# Fitting a minibinder to a DUF721 domain-containing protein

The surface covered by the binder lay near the amino terminus of the target sequence, where helices displayed nonpolar side chains among acidic ones, with a stretch of strand nearby. The target was a DUF721 domain-containing protein from Gemmatimonadota, and the binder was an 87-residue miniprotein that faced it with its second and third helices.

Target sequence: MLSGVLEDAGVLRQFERLGVLEAWPELVGERVADVTHARSVEDTTLVVEVRSSAWLMELDMMKGDFLQRVNQHAPETPMDRIVFVLAETE

Starting binder sequence: SLIEEAYRLIREARRLVANNPALRYARRSLNNILDSIERIVERLAEEEEEEEEEEEEEIEEHLEELKELLKRILEFIRKIIRRHRNQ

This is the structural model for those sequences.
Amino acid sequence: MLSGVLEDAGVLRQFERLGVLEAWPELVGERVADVTHARSVEDTTLVVEVRSSAWLMELDMMKGDFLQRVNQHAPETPMDRIVFVLAETE
Amino acid sequence: SLIEEAYRLIREARRLVANNPALRYARRSLNNILDSIERIVERLAEEEEEEEEEEEEEIEEHLEELKELLKRILEFIRKIIRRHRNQ
Repeated sequence: MLSGVLEDAGVLRQFERLGVLEAWPELVGERVADVTHARSVEDTTLVVEVRSSAWLMELDMMKGDFLQRVNQHAPETPMDRIVFVLAETE
Repeated sequence: SLIEEAYRLIREARRLVANNPALRYARRSLNNILDSIERIVERLAEEEEEEEEEEEEEIEEHLEELKELLKRILEFIRKIIRRHRNQ
């Protein structure tokens, strides 16, 4: 009858993932933060928008370091990967 | 009551999310979280009426945990609003 309340731990994990989005600029540094925007967390994947395709290859090469920093910041909600996507110009 | 207070906190959080552009990037995620909490509160309210004698103390403990989570969510929201205003 109260088995559904155990779901509140899942809600806490979802909220902690938002904390990662807010912290992204501090974790990656000013230069990278200027060209990126942490958009969302889908399951265990952090989705980051990139403002210029020129940065995609370089950021992709650095994503292991970024993932490590993210997981050190929020060890209770570890991410498996970061995906960089080109931001739409709307 | 704890149930009424939980609903009040949910309503305030929804209001802040809806009325502040600084939260646009997190609006869907925050609303999903608030929807989930509200469903849990509704279920606990129903269980309290049906299982008052046997589980009331445990239900109140869960409501206190949800209330504390809601306060943390509100603090997160207000921090973002303050940060945006200072930039």

All structures and effects on binding were computed, not measured. Each trial introduced one or more mutations into the template, meaning the best design up to that point.

## Trial 1: Position 26

The binder received isoleucine in place of Ala26, a helix 2 residue that only grazed target Leu18. Predicted binding, given this mutation, rose sharply, and the variant became the template.

Ile26 reached target Ser40, suggesting that the larger side chain filled space alanine had left empty. Other contacts shifted too: binder Tyr25 gave up a hydrogen bond to target Glu22 and lay against target Arg39, while binder Lys79 replaced Arg83 as the salt-bridge partner of that glutamate.

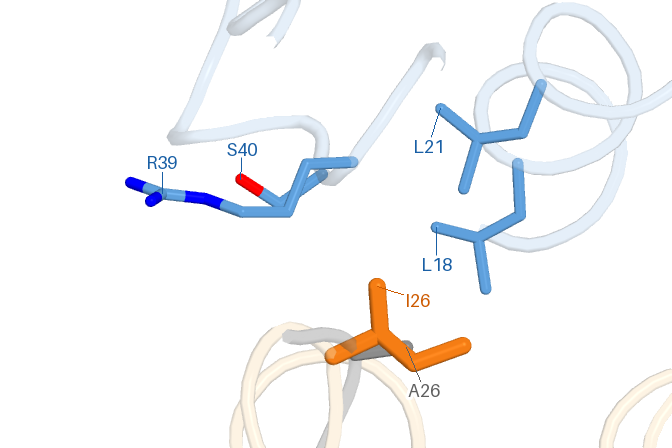
Isoleucine (orange) in place of Ala26 (gray), with the old binder overlaid on the new pose and target Leu18, Leu21, Arg39 and Ser40 in blue. In every panel, a dashed line is a polar contact in that particular model; only those that persist from model to model count as bonds in the text.

## Trial 2: Positions 25, 66 and 72

This trial put phenylalanine in place of Tyr25, tyrosine in place of Leu66 and asparagine in place of Arg72. The old residues touched target Arg39, Leu6 and Phe15, respectively. The prediction was that binding stayed about flat, so the template was kept.

Phe25 still met target Arg39, suggesting that the hydroxyl was dispensable. Tyr66 hydrogen-bonded to target Asp8, whereas Asn72 scarcely reached target Phe15, so gains and losses may have cancelled.

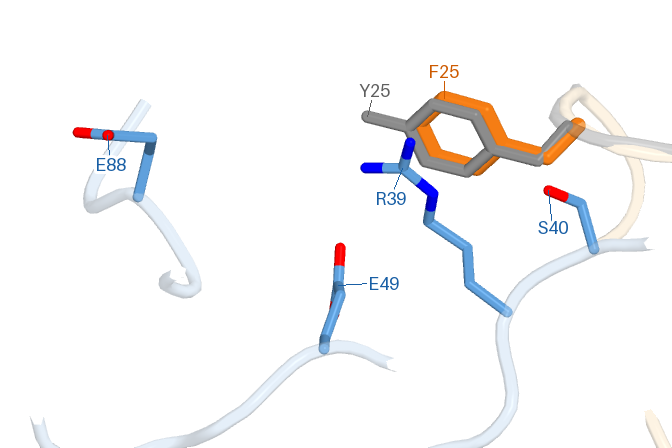
Phenylalanine in place of Tyr25, with target Arg39, Ser40, Glu49 and Glu88.

## Trial 3: Positions 25, 30 and 79

The mutations were lysine in place of Tyr25, phenylalanine in place of Leu30 and aspartate in place of Lys79. The original residues met target Arg39, Leu18 and Glu22, respectively. Modelled binding afterward was far weaker, and the variant was discarded.

Phe30 stayed against target Leu18, but Lys25 and Asp79 found no lasting partners. Each now carried the same charge as its position's former partner, a plausible but unisolated cause of the loss.

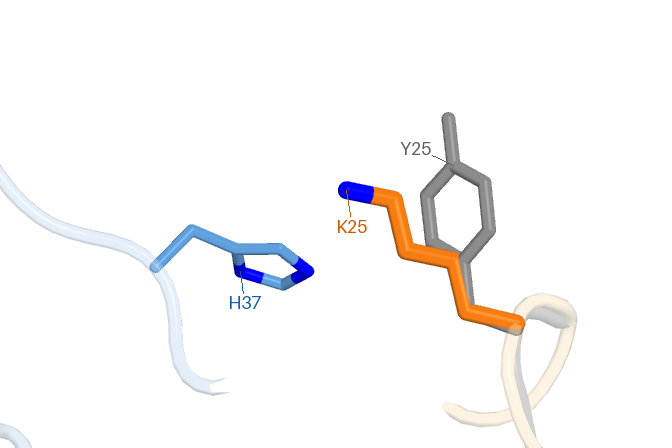
Lysine in place of Tyr25, with target His37 and the old binder overlaid on the new pose.

## Trial 4: Position 33

Tyrosine went in place of Ile33, which rested against target Val11, Gln14 and Phe15. Computed binding dropped steeply, and isoleucine was retained.

Tyr33 kept the latter two contacts but lost target Val11, and binder Leu69 parted from target Phe15. The long ring probably fitted this nonpolar patch less well than a compact, branched side chain.

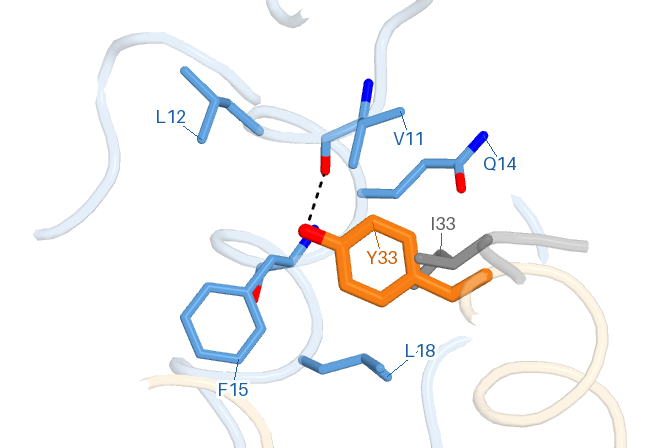
Tyrosine in place of Ile33, with target Val11, Gln14 and Phe15.

## Trial 5: Position 62

The binder took asparagine in place of His62, a helix 3 residue that brushed target Val5. The computed verdict was essentially unchanged binding, and the template stood.

Asn62 made only glancing contact with target Ser3 and Val5. Apparently neither side chain contributed much.

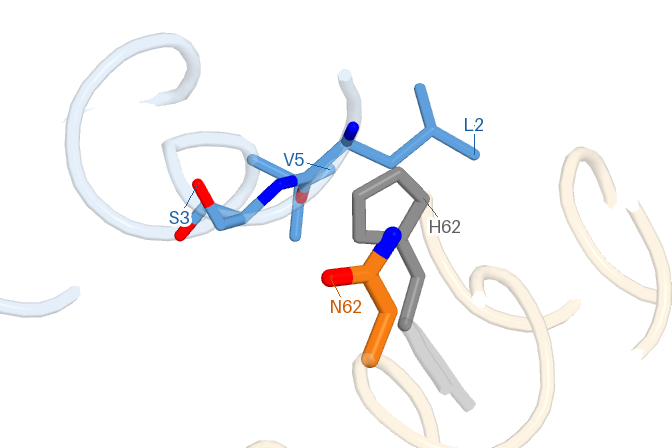
Asparagine in place of His62, with target Leu2, Ser3 and Val5.

## Trial 6: Positions 26, 29 and 69

This trial combined alanine in place of Ile26, threonine in place of Ser29 and phenylalanine in place of Leu69. On the target, the first had touched Ser40, the second Leu18, and the third Val11, Leu12 and Phe15. Binding after these mutations was predicted to be weaker, and none was kept.

Thr29 and Phe69 preserved those contacts, but Ala26 met target Leu18 instead of Ser40. Given trial 1, the return to alanine probably contributed to the loss.

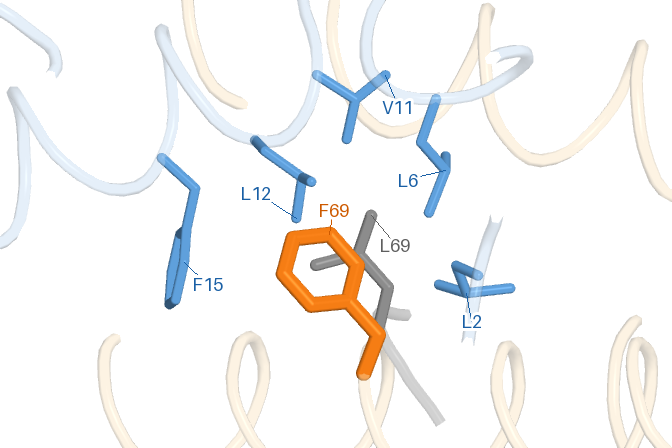
Phenylalanine in place of Leu69, with target Val11, Leu12 and Phe15.

## Trial 7: Position 65

Lysine was tried in place of Glu65, which lay against target Leu2 and Ser3 and hydrogen-bonded to the latter's backbone. Predicted binding stayed roughly level, leaving the template unchanged.

Lys65 had no stable contact, but binder His62 gained target Gly4 and a hydrogen bond to target Asp8, perhaps compensating.

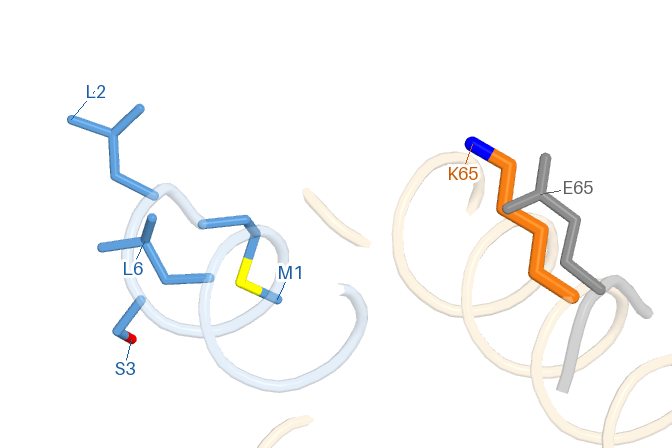
Lysine in place of Glu65, with target Met1, Leu2, Ser3 and Leu6.

## Trial 8: Position 25

The sole mutation was asparagine in place of Tyr25, which leaned on target Arg39. The prediction was that binding went down, so tyrosine stayed.

Asn25 merely skimmed target His37, while binder Ile26 lost target Ser40 and binder Leu69 lost target Phe15. An aromatic ring offers arginine a broad face, and that contact may have helped seat the rest of the binder.

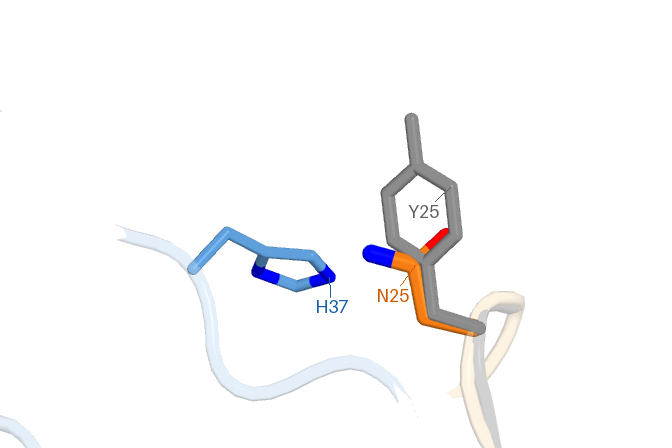
Asparagine in place of Tyr25, with target His37 and the old binder overlaid on the new pose.

## Trial 9: Position 69

The binder received tyrosine in place of Leu69, which nestled against target Val11, Leu12 and Phe15. Modelled binding afterward was weaker, and leucine remained.

Tyr69 kept these neighbours and added target Leu6, but binder Arg72 lost target Phe15. The ring's bulk, or a hydroxyl in nonpolar surroundings, may have outweighed the added contact.

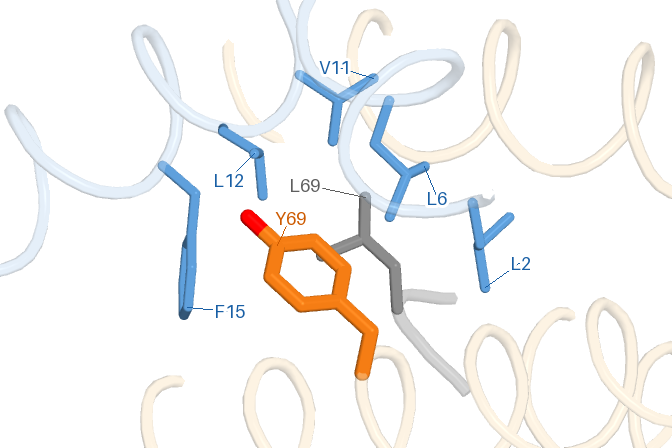
Tyrosine in place of Leu69, with target Leu6, Val11, Leu12 and Phe15.

## Trial 10: Position 26

Leucine went in place of Ile26, which contacted target Ser40. Computed binding rose, and this variant became the template.

Leu26 held target Ser40 and also reached target Leu21. Elsewhere, binder Leu66 met target Asp8, and binder Arg83 regained its salt bridge to target Glu22. Because leucine and isoleucine are isomers, the likely advantage was shape: leucine branches farther from the backbone.

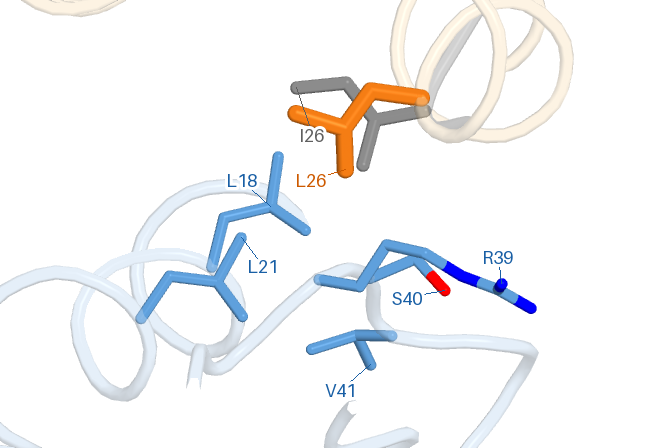
Leucine in place of Ile26, with target Leu18, Leu21 and Ser40.

## Trial 11: Positions 25, 47 and 72

This trial put tryptophan in place of both Tyr25 and Arg72, which touched target Arg39 and Phe15, respectively, and alanine in place of Glu47, which grazed target Met1 and Leu2. The computed verdict was reduced binding, and the template was retained.

Each tryptophan kept its predecessor's partner, Ala47 had no lasting contact, and binder Leu66 lost target Asp8. Binder Arg24 gained a salt bridge to target Glu88. These contacts did not clearly explain the decline.

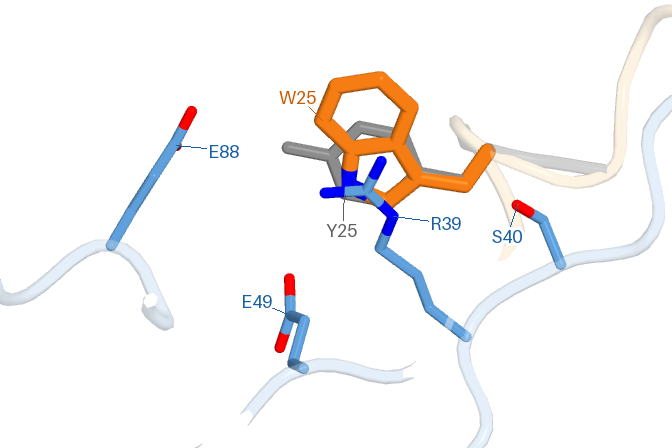
Tryptophan in place of Tyr25, with target Arg39, Ser40, Glu49 and Glu88.

## Trial 12: Positions 26, 72 and 79

The mutations were tyrosine in place of Leu26, histidine in place of Arg72 and arginine in place of Lys79. On the target, the first had touched Leu21 and Ser40, the second Phe15, and the third Glu22. Binding afterward was predicted to be much weaker, and the set was dropped.

His72 and Arg79 kept those partners, but Tyr26 lost target Ser40. Binder Tyr25 also left target Arg39, and binder Ser29 lost its hydrogen bond to the backbone of target Val41. The bulky Tyr26 may have pried helix 2 off the strand, although it was not tested alone.

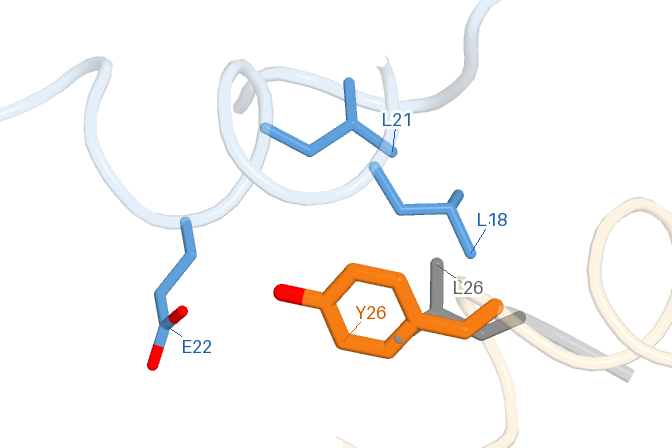
Tyrosine in place of Leu26, with target Leu18, Leu21 and Glu22 and the old binder overlaid on the new pose.

## Trial 13: Position 47

Leucine was tried in place of Glu47, which lightly brushed target Met1 and Leu2. Predicted binding held about level, and the template stood.

Leu47 formed no persistent contact, suggesting that the position was too peripheral for a nonpolar side chain to help.

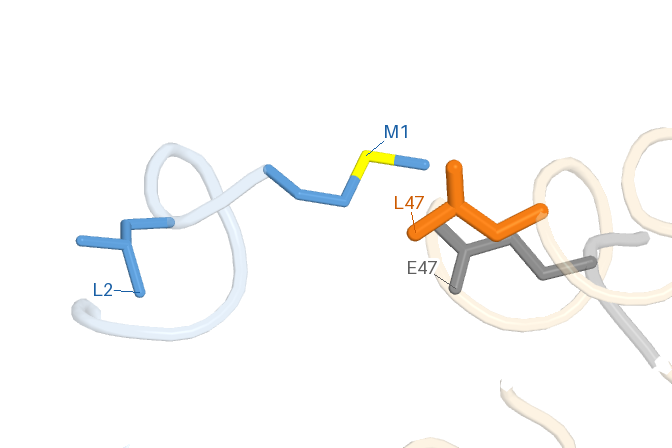
Leucine in place of Glu47, with target Met1 and Leu2.

## Trial 14: Positions 26, 47 and 62

The binder took isoleucine in place of Leu26, alanine in place of Glu47 and arginine in place of His62. On the target, the first had met Leu21 and Ser40, the second had skimmed Met1 and Leu2, and the third had rested on Leu2 and Val5. The prediction was that binding went down, and nothing was carried forward.

Arg62 formed a salt bridge to target Asp8 and a hydrogen bond to the backbone of target Gly4, while Ala47 remained marginal. However, Ile26 lost target Leu21, and binder Leu69 lost target Leu12. Undoing trial 10 probably accounted for some of the decline.

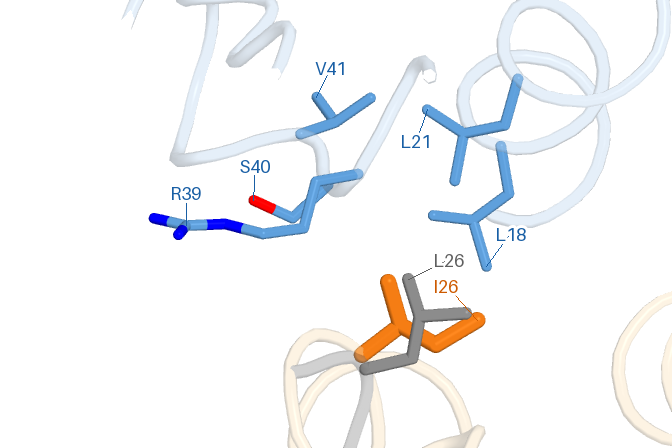
Isoleucine in place of Leu26, with target Leu18, Leu21 and Ser40.

## Trial 15: Positions 25, 58 and 76

This trial combined methionine in place of Tyr25, lysine in place of Glu58 and tryptophan in place of Phe76. On the target, the first had contacted Arg39, the second Leu2, and the third Phe15 and Leu18. Modelled binding afterward was far weaker, and the template was kept.

Met25 and Trp76 preserved those contacts, and Trp76 added a hydrogen bond to target Glu22. Lys58 hardly reached target Leu2, and binder Leu26 lost target Leu21. The larger ring may have disturbed nearby packing, but no single mutation could be blamed.

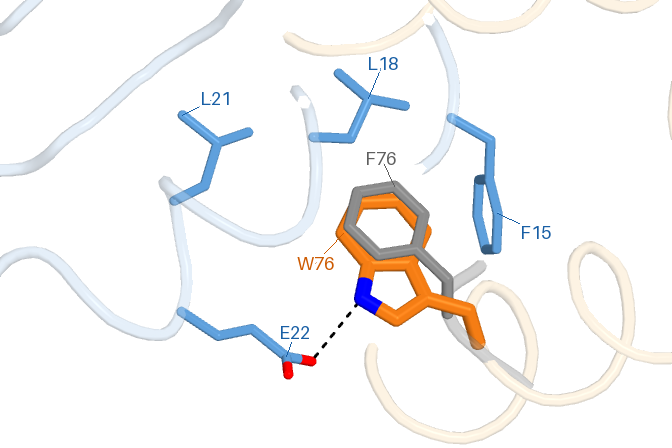
Tryptophan in place of Phe76, with target Phe15, Leu18, Leu21 and Glu22.

## Trial 16: Positions 62, 73 and 79

The mutations were arginine in place of His62, methionine in place of Ile73 and arginine in place of Lys79. On the target, the first had touched Leu2 and Val5, the second Phe15, and the third Glu22. Computed binding rose, and the variant became the template.

Arg62 lay against target Gly4 and formed salt bridges to target Glu7 and Asp8. Met73 and Arg79 kept their predecessors' partners, while binder Arg72 gained a salt bridge to target Glu16 and binder Phe76 reached target Glu22. Better charge pairing was a likely reason, though the credit belonged to the mutations jointly.

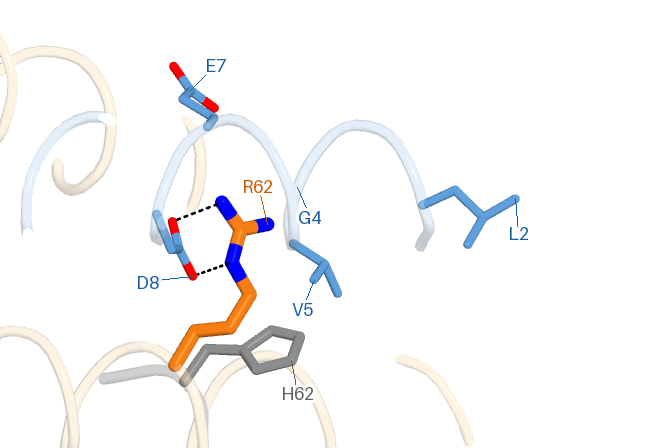
Arginine in place of His62, with target Gly4, Glu7 and Asp8.

## The resulting design

Trial 16 gave the best design overall, predicted to bind far better than the starting sequence. It carried Leu26, Arg62, Met73 and Arg79 as its mutations.

Final binder sequence: SLIEEAYRLIREARRLVANNPALRYLRRSLNNILDSIERIVERLAEEEEEEEEEEEEEIEERLEELKELLKRMLEFIRRIIRRHRNQ

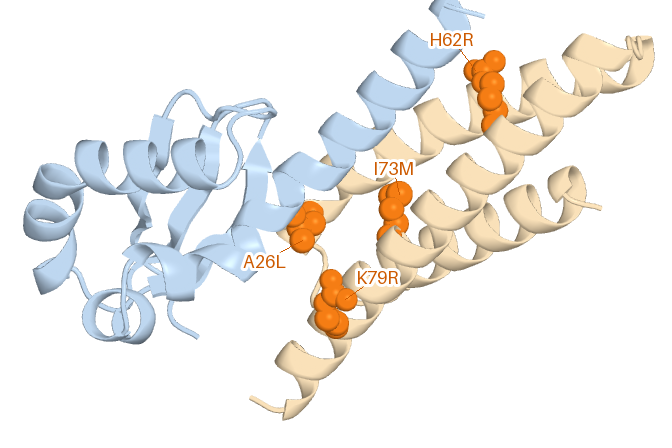
The whole final complex, with the target pale blue, the binder pale orange and the side chains that differ from the start as orange spheres.

## What the target wanted from a binder

The predictions favored a nonpolar center, in which binder Leu30, Ile33, Ile37, Leu69, Met73 and Phe76 covered target Val11, Leu12, Phe15 and Leu18. Beside it, binder position 26 did best with leucine, which spanned target Leu21 and Ser40, followed by isoleucine and then alanine. Tyrosine, or probably phenylalanine, suited binder position 25 against target Arg39, and binder Ser29 supplied a hydrogen bond to the same strand.

Around this center, the favored design paired opposite charges. Binder arginines at 43 and 62 met target Glu7, with the latter also reaching Asp8; the one at 72 met target Glu16, those at 79 and 83 target Glu22, and the one at 28 target Glu42. The individual worth of these salt bridges was not established. Single mutations at binder positions 47 and 65 made little difference.

The predictions argued against tyrosine at binder positions 33 and 69 and asparagine at 25. Less certainly, because they came with other mutations, they also disfavored tyrosine at 26, tryptophan at 76, aspartate at 79, and lysine, methionine or tryptophan at 25.